Target, the bacterial serine/threonine-protein kinase HipA: MRKATVFLNLEAVGKLSEMPDGFIFQYDDNYIARPNARALSLTMPISQQEFRSSSLFPFFYGLLSEGYNRAVQCRLLKIDENDDFGLLLAIAHTDTVGAVRVIEQTKNLTFEV

Starting design, a 90-residue minibinder: SLSDEELVQEASKFINQLVQAVRKADNGLISEAEKNRRISQAAKNFKRRAKQSPHLRGRHDDLDRFLKENKDKDLDEFVAELFKFLRSLQ

Computed backbone of the complex, before any changes:
Amino acid sequence: MRKATVFLNLEAVGKLSEMPDGFIFQYDDNYIARPNARALSLTMPISQQEFRSSSLFPFFYGLLSEGYNRAVQCRLLKIDENDDFGLLLAIAHTDTVGAVRVIEQTKNLTFEV
Amino acid sequence: SLSDEELVQEASKFINQLVQAVRKADNGLISEAEKNRRISQAAKNFKRRAKQSPHLRGRHDDLDRFLKENKDKDLDEFVAELFKFLRSLQ
């Protein structure tokens, strides 16, 4: 099952987890403890720490391409067109507009400096 | 010199390069050796560009130490630490 950390303006806000029957989003404890923490969306208020849905939450779904552009992206990236989460992970790290990023929790890096 | 916005853009470019290399290796499109080469080159490029920022003046060792200390972390943990490092520069 895939999992990702969600960032807003250079801060980790929570985790988005794939489940067999849907998705869970959970705000990080240290994020929601902040007096000025911002919610990701009006539908995901900071007053509630955990959210569950049978489909990808509208906030994240709204970041995805649709129609012909989505079909082309999925073909080029070798992602199943029905895999909303897979597409999100492939594209939502590149948003240089800067509000939200979704970075997959994956095996550790190994690089030389 | 590099503005604050340009530094964030360089960090974003670095993150994109990390994510793409990891995803391509996970999907069998490139070897682990090629992934490691691309990630290492991305880190080298980011280090060079970031050292042009006035906020890193006198702190080049801090950046070098950051990269060494975090080079083996999970991808999302590395990004979290990178953002924490960038915020500490302000």
């Amino acid at each position: 099952m895939r999992k990702a950390t969600v960032f807003l303006n250079l801060e980790a806000v929570g985790k988005l987890s794939e489940m067999p029957d849907g998705f869970i989003f959970q705000y990080d404890d240290n994020y929601i403890a902040r007096p000025n923490a911002r919610a990701l969306s009006l539908t995901m208020p900071i007053s509630q720490q955990e959210f569950r849905s049978s489909s990808l939450f509208p906030f994240f779904y709204g970041l995805l391409s649709e129609g012909y552009n989505r079909a082309v992206q999925c073909r080029l990236l070798k992602i199943d067109e029905n895999d909303d989460f897979g597409l999100l992970l492939a594209i939502a790290h590149t948003d240089t507009v800067g509000a939200v990023r979704v970075i997959e929790q994956t095996k550790n890096l190994t690089f030389e400096v | 010199s590099l503005s604050d916005e340009e530094l964030v853009q360089e960090a974003s470019k670095f993150i994109n390069q990390l994510v793409q290399a990891v995803r391509k290796a996970d999907n069998g499109l490139i070897s682990e050796a090629e992934k490691n080469r691309r990630i290492s080159q991305a880190a080298k490029n980011f280090k060079r560009r970031a050292k042009q920022s006035p906020h890193l003046r006198g702190r080049h060792d801090d950046l070098d130490r950051f990269l060494k200390e975090n080079k083996d972390k999970d991808l999302d943990e590395f990004v979290a630490e990178l953002f924490k490092f960038l915020r500490s520069l302000q």

All structures and outcomes here are computed predictions that no measurement has verified.

## Variant 1

Problem: Binder K68 touches target V113, and binder D74 hydrogen-bonds to the target's N108 backbone. On binder helix 4, D76 meets target T5, I103 and Q105, while F83 meets target F7, L10 and R101. Should I worry that K68R+D74E+D76L+F83L might wreck binding?

Solution: Yes, binding is predicted to worsen greatly, so the starting design stays. The binder cannot be placed reliably, leaving no contacts to show which substitution is responsible.

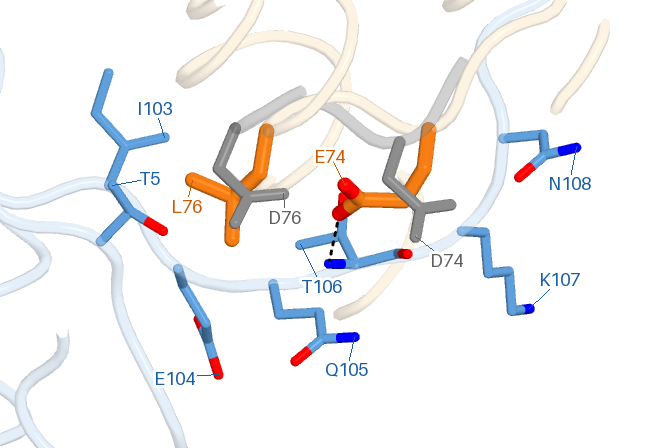
D76L and D74E near target T5, I103 and N108, with old side chains gray, new ones orange and target residues blue. Here and below, any dashes link polar atoms that lie close in one sampled model; the discussion ignores those that don't recur across predictions.

## Variant 2

Problem: Binder L29, K68 and A80 rest against target K78, V113 and F7 respectively, and binder N36 grazes target T110. Is L29K+N36D+K68M+A80K worth pursuing?

Solution: Not for binding, which is predicted to be about unchanged. Binder M68 and K80 keep the old contacts, and K80 also reaches target A12, while binder K29 only brushes target K78. These positions appear tolerant.

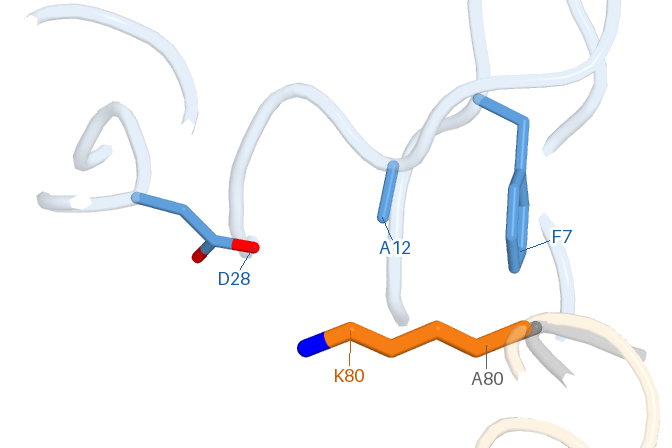
A80K beside target F7 and A12.

## Variant 3

Problem: Binder S12, on helix 1, hydrogen-bonds to target R101, and binder F83 lies against target F7, L10 and R101. Does S12I+F83N enhance affinity over the starting design?

Solution: No, predicted affinity is greatly diminished. Binder I12 touches target R101 without the hydrogen bond. Binder N83 bonds to the target's L10 backbone but leaves F7 and R101. Losing the hydroxyl, the aromatic ring or both probably explains the drop.

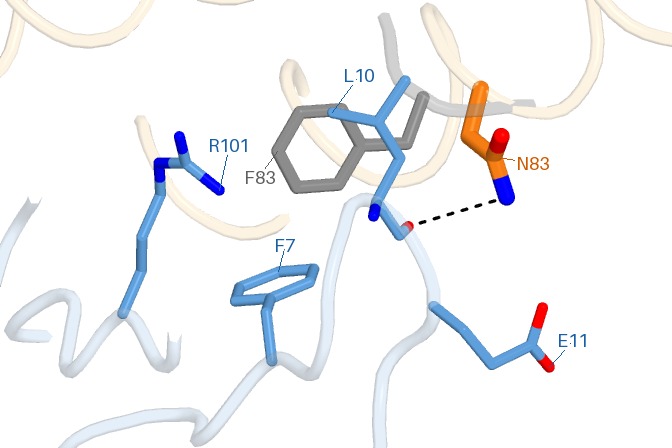
F83N among target F7, L10 and R101.

## Variant 4

Problem: Binder S12, D74 and D76 hydrogen-bond to target R101, N108 and T5 respectively, and binder L67 touches target V113. True or false: S12E+L67V+D74Y+D76Y binds less tightly than the starting design.

Solution: True, it is predicted to bind far less tightly. Binder E12 meets target V97 and G98 instead of pairing with R101, and binder V67 adds target F111. Both tyrosines lie against the target without the aspartates' hydrogen bonds. The added bulk seems a poor exchange for the lost polar contacts.

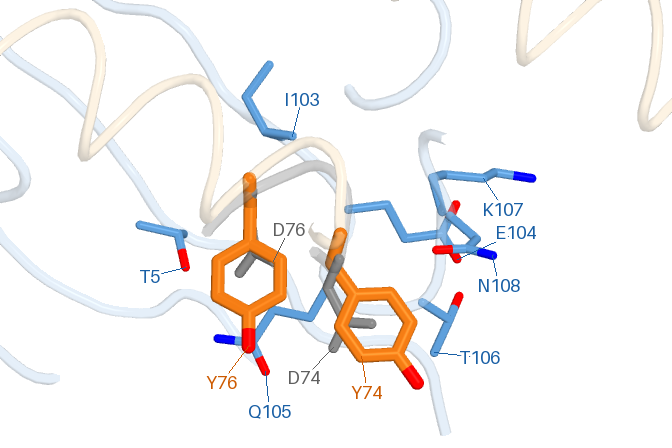
D76Y and D74Y near target T5, I103, T106 and N108.

## Variant 5

Problem: Binder I39, on helix 2, touches target F111, and binder F83 covers target F7, L10 and R101. Could you advise whether I39M+F83K weakens or strengthens the grip?

Solution: It weakens the predicted grip severely. Binder M39 spreads onto target L109 and T110. Binder K83 bonds to the target's N9 backbone but puts a positive charge near target R101. Repulsion and the missing ring are plausible causes, though neither substitution is tested alone.

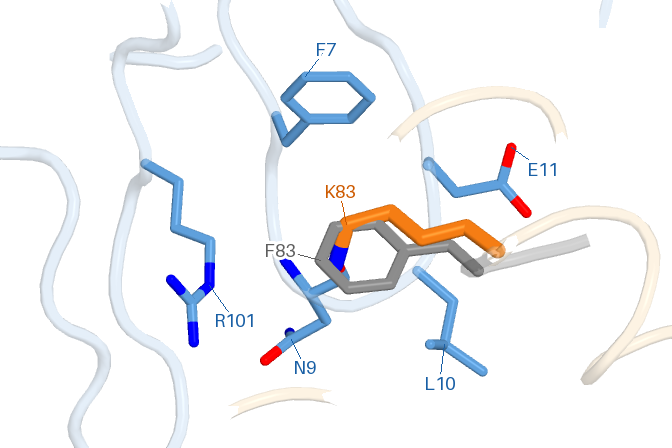
F83K near target F7, N9, L10 and R101.

## Variant 6

Problem: Binder V22 skims target T106 and L109, while binder V79 sits against target F7 and I103. I'm worried V22E+V79F might wreck binding. Should I be?

Solution: Yes, binding is predicted to worsen. Binder F79 also reaches target L10 and R101, but binder F83 loses target F7, and the binder's K73 and D74 lose their hydrogen bonds to the target. The larger ring may crowd its neighbors, or the charge on binder E22 may be poorly accommodated.

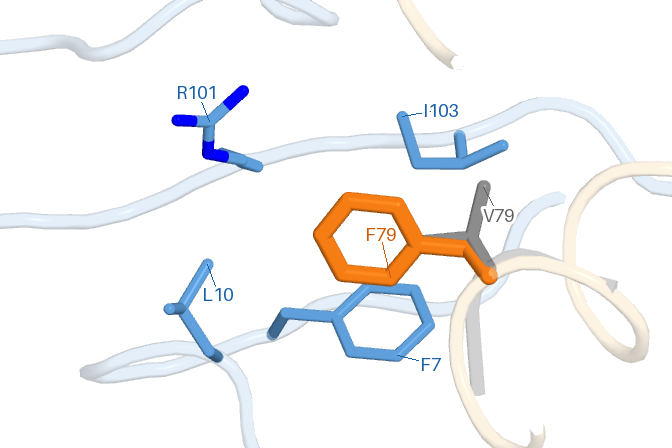
V79F among target F7, L10, R101 and I103.

## Variant 7

Problem: Binder S40, on helix 2, touches target E112 and hydrogen-bonds to its backbone. Is S40Q worth pursuing?

Solution: Not for binding, which is computed to be much the same, so the starting design remains the best design so far. Glutamine keeps the contact but loses the hydrogen bond, suggesting that this bond contributes little.

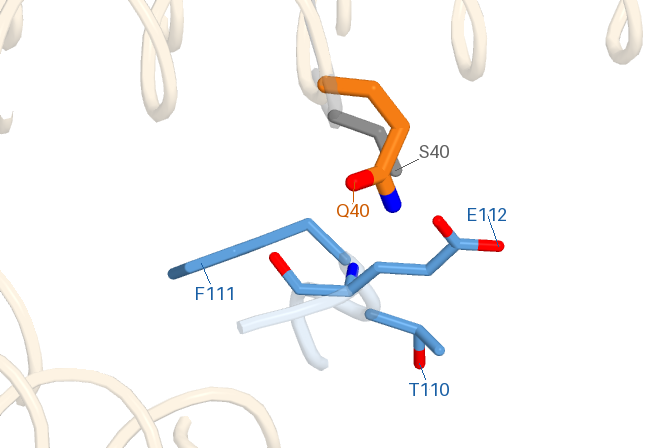
S40Q beside target F111 and E112.

## Variant 8

Problem: Binder V19, on helix 1, leans on target H93. Does V19Y show enhanced affinity over the best design so far?

Solution: Yes, predicted affinity is enhanced, and V19Y is carried forward. Tyrosine spans target H93 and A90, and binder R23 and L75 gain hydrogen bonds to target L77 and T106 respectively, while some packing shifts elsewhere. The ring's longer reach may help seat helix 1.

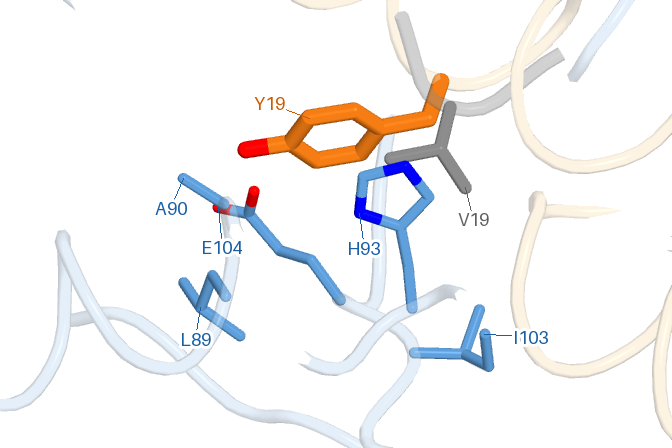
V19Y beside target A90 and H93.

## Variant 9

Problem: Binder N16 hydrogen-bonds to target H93, binder Y19 covers target A90 and H93, and binder D74 bonds to the target's N108 backbone. Binder L29 now has no stable contact. True or false: N16E+Y19V+L29E+D74S binds less tightly than the best design so far.

Solution: False; it is predicted to bind more tightly, and all four substitutions carry forward, including the return to valine. Binder E16 and V19 touch target H93, and the backbones of binder S74 and D76 bond to target N108 and E104 respectively. Binder E29 only grazes target K78 but may offer favorable charge. No single substitution can take the credit.

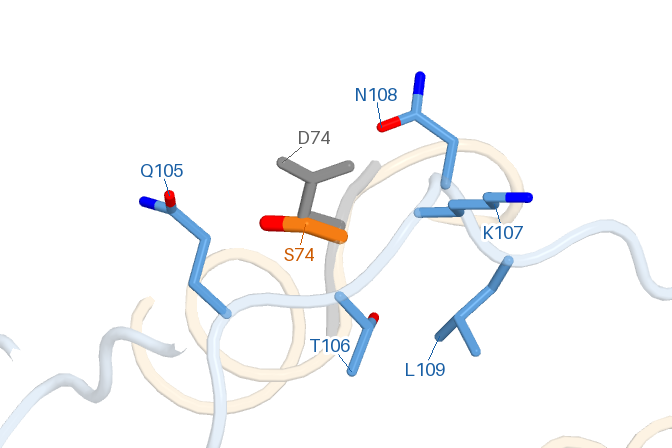
D74S near target T106 and N108.

## Variant 10

Problem: Binder Q20 brushes target A90 and H93, while binder F78, on helix 4, presses on target L109 and F111. Could you advise whether Q20F+F78S weakens or strengthens the grip?

Solution: Neither, the modelled grip is essentially unchanged, so variant 9 stays. Binder F20 settles on target H93, S78 loses steady contact, and binder D72 gains hydrogen bonds to target L109 and T110. Gains and losses may cancel.

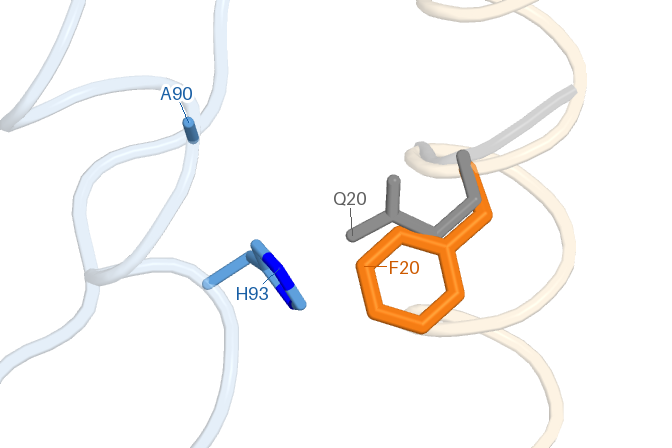
Q20F beside target A90 and H93.

## Variant 11

Problem: Binder S74, in the loop before helix 4, hydrogen-bonds through its backbone to target N108. Should I fear that S74G will wreck binding?

Solution: No, it seems to leave predicted binding alone. Glycine loses that bond and only skims target T106 through L109, so neither the bond nor the serine side chain appears essential.

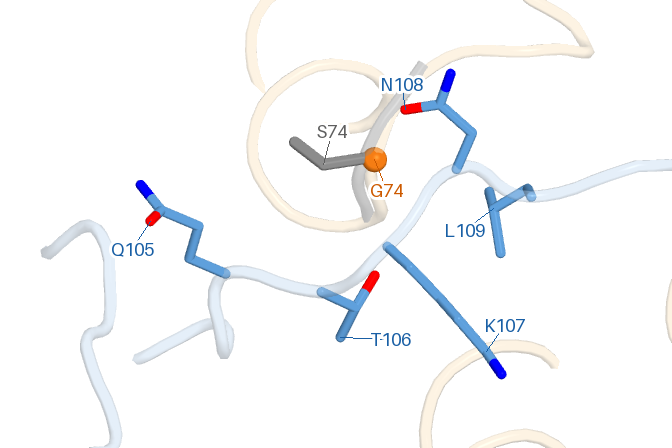
S74G alongside target T106 through L109.

## Variant 12

Problem: Binder loop residue L56 makes no lasting target contact, and binder S74 bonds to target N108. Is L56I+S74G worth pursuing?

Solution: Not for binding; the prediction hardly moves. Binder I56 also lacks a steady partner, and G74 again makes only glancing contact. The conservative swap at position 56 appears neutral.

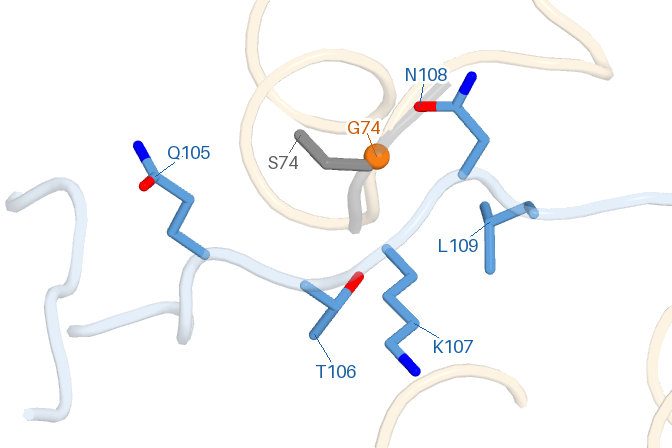
S74G near target K107, N108 and L109.

## Variant 13

Problem: Binder loop residue K71 rests on target F111. Does K71V show enhanced affinity over the best design so far?

Solution: No, computed affinity is comparable. Valine touches target F111 and V113, probably standing in for the nonpolar stem of lysine, whose charge seems dispensable here.

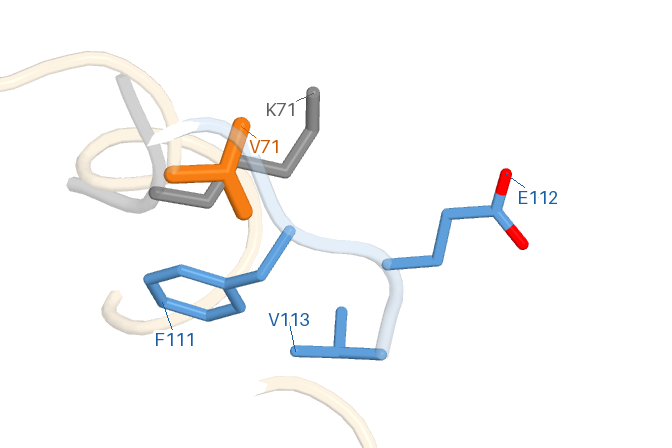
K71V beside target F111 and V113.

## Variant 14

Problem: Binder S40 bonds to the target's E112 backbone, and binder K71 touches target F111. True or false: S40F+K71V binds less tightly than the best design so far.

Solution: False; predicted binding is roughly equal, and variant 9 stays. Binder F40 covers target E112 and V113 without the hydrogen bond. Binder V71 gains backbone bonds to target T110 and F111, while binder A43 loses F111. This end of the target seems to accept several arrangements equally well.

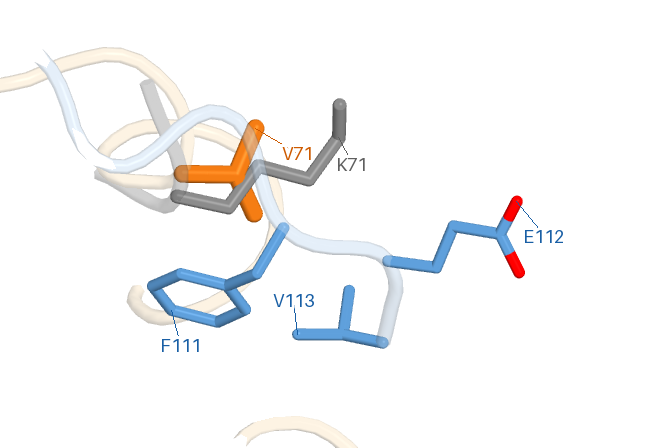
K71V near target F111, E112 and V113.

## Variant 15

Problem: Binder V19 touches target H93, and binder E29 grazes target K78. Binder V79 and F83 together cover target F7, L10, R101 and I103. Could you advise whether V19I+E29Q+V79M+F83I weakens or strengthens the grip?

Solution: It weakens the predicted grip sharply. Binder I19 and M79 keep the old partners, but Q29 has no steady one and I83 misses target R101. Binder S12, E16 and R23 also lose contacts. Removal of the F83 ring is a plausible cause, though it is not isolated.

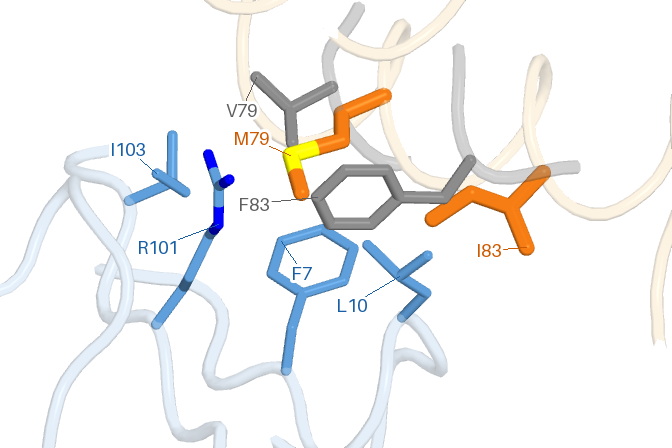
F83I and V79M among target F7, L10, R101 and I103.

## Variant 16

Problem: Binder I15, on helix 1, lightly contacts target H93, R101 and I103, and binder K73 pairs backbones with target L109. I'm worried I15H+K73I might wreck binding. Should I be?

Solution: Yes, binding is predicted to worsen greatly. Binder I73 keeps the backbone bond and H15 leans on target H93, but binder S12 loses its bond to target R101. A polar ring replacing isoleucine may unsettle helix 1, although the contacts do not fully explain so large a drop.

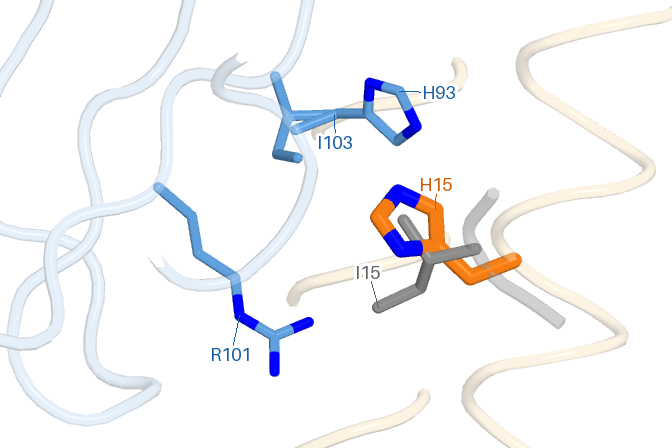
I15H near target H93, R101 and I103.

## Variant 17

Problem: Binder D4, on helix 1, has no steady target partner, and binder A80, on helix 4, touches target F7. Is D4Y+A80Y worth pursuing for binding?

Solution: Yes, it is predicted to bind better, and both substitutions carry forward. Binder Y80 covers target F7 and A12, binder Y4 brushes target L10, and binder R87 gains a salt bridge to target E11. Aromatic packing may help, since lysine at position 80 reached the same residues without a gain in variant 2, but neither tyrosine is tested alone.

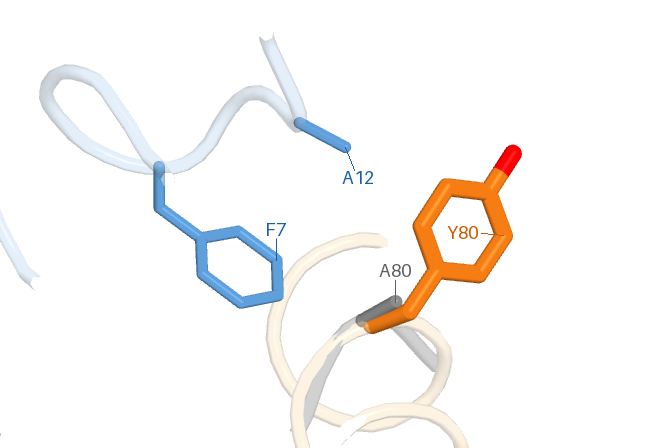
A80Y beside target F7 and A12.

## Variant 18

Problem: Binder V79 sits against target strand residues F7 and I103. Does V79H show enhanced affinity over the best design so far?

Solution: No, expected affinity is comparable, and valine stays. Histidine keeps those contacts and hydrogen-bonds to target R101, but binder F83 loses target F7 and R101. The new bond may merely offset the lost packing.

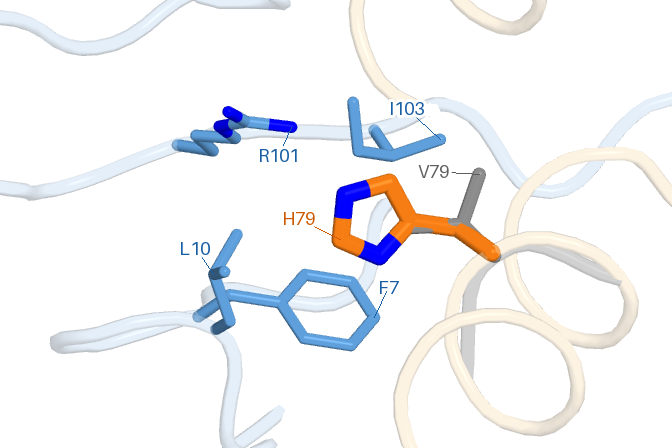
V79H among target F7, R101 and I103.

## What the predictions favor

The best design overall is variant 17, which differs from the start by D4Y+N16E+L29E+D74S+A80Y and is predicted to bind far better.

Final design: SLSYEELVQEASKFIEQLVQAVRKADNGEISEAEKNRRISQAAKNFKRRAKQSPHLRGRHDDLDRFLKENKDKSLDEFVYELFKFLRSLQ

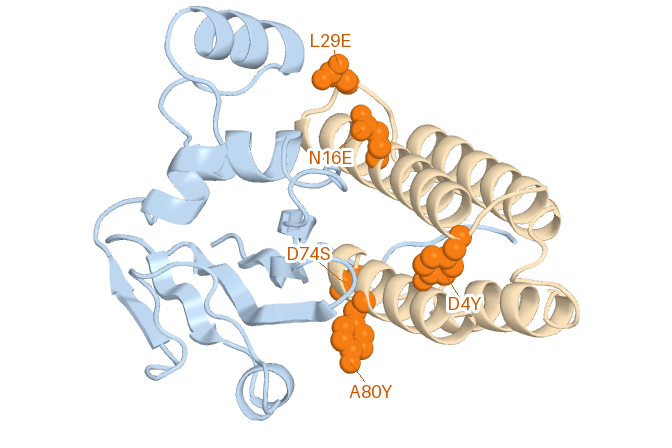
The final complex, with the target pale blue, the binder pale orange and side chains that differ from the start as orange spheres.

The predictions favor a binder whose helix 4 covers target F7, L10 and I103 with largely nonpolar side chains: phenylalanine at 83, valine at 79 (histidine is tolerated) and tyrosine at 80, which arrives together with tyrosine at 4. Polar contacts frame this patch, with binder S12 bonding to target R101, binder D76 to target T5 and binder R87 to target E11. Every variant replacing binder S12, D76 or F83 fares far worse, though always alongside other substitutions.

Near target H93 and K78, the favored combination is binder E16, V19 and E29, introduced together with S74. Tyrosine at binder position 19 also helps the starting design. Target N108 through V113 is held by backbone bonds from binder residues 72 to 74 and by nonpolar packing from binder I39, L67 and F78. Binder positions 40 and 71 accept different side chains, and 74 accepts glycine, without predicted gain.

The predictions argue against a nonaromatic or positively charged residue at binder position 83, and against giving up the hydrogen bonds at 12 and 76. They also disfavor the pairs V22E+V79F and I15H+K73I, whose new contacts come at the expense of existing ones.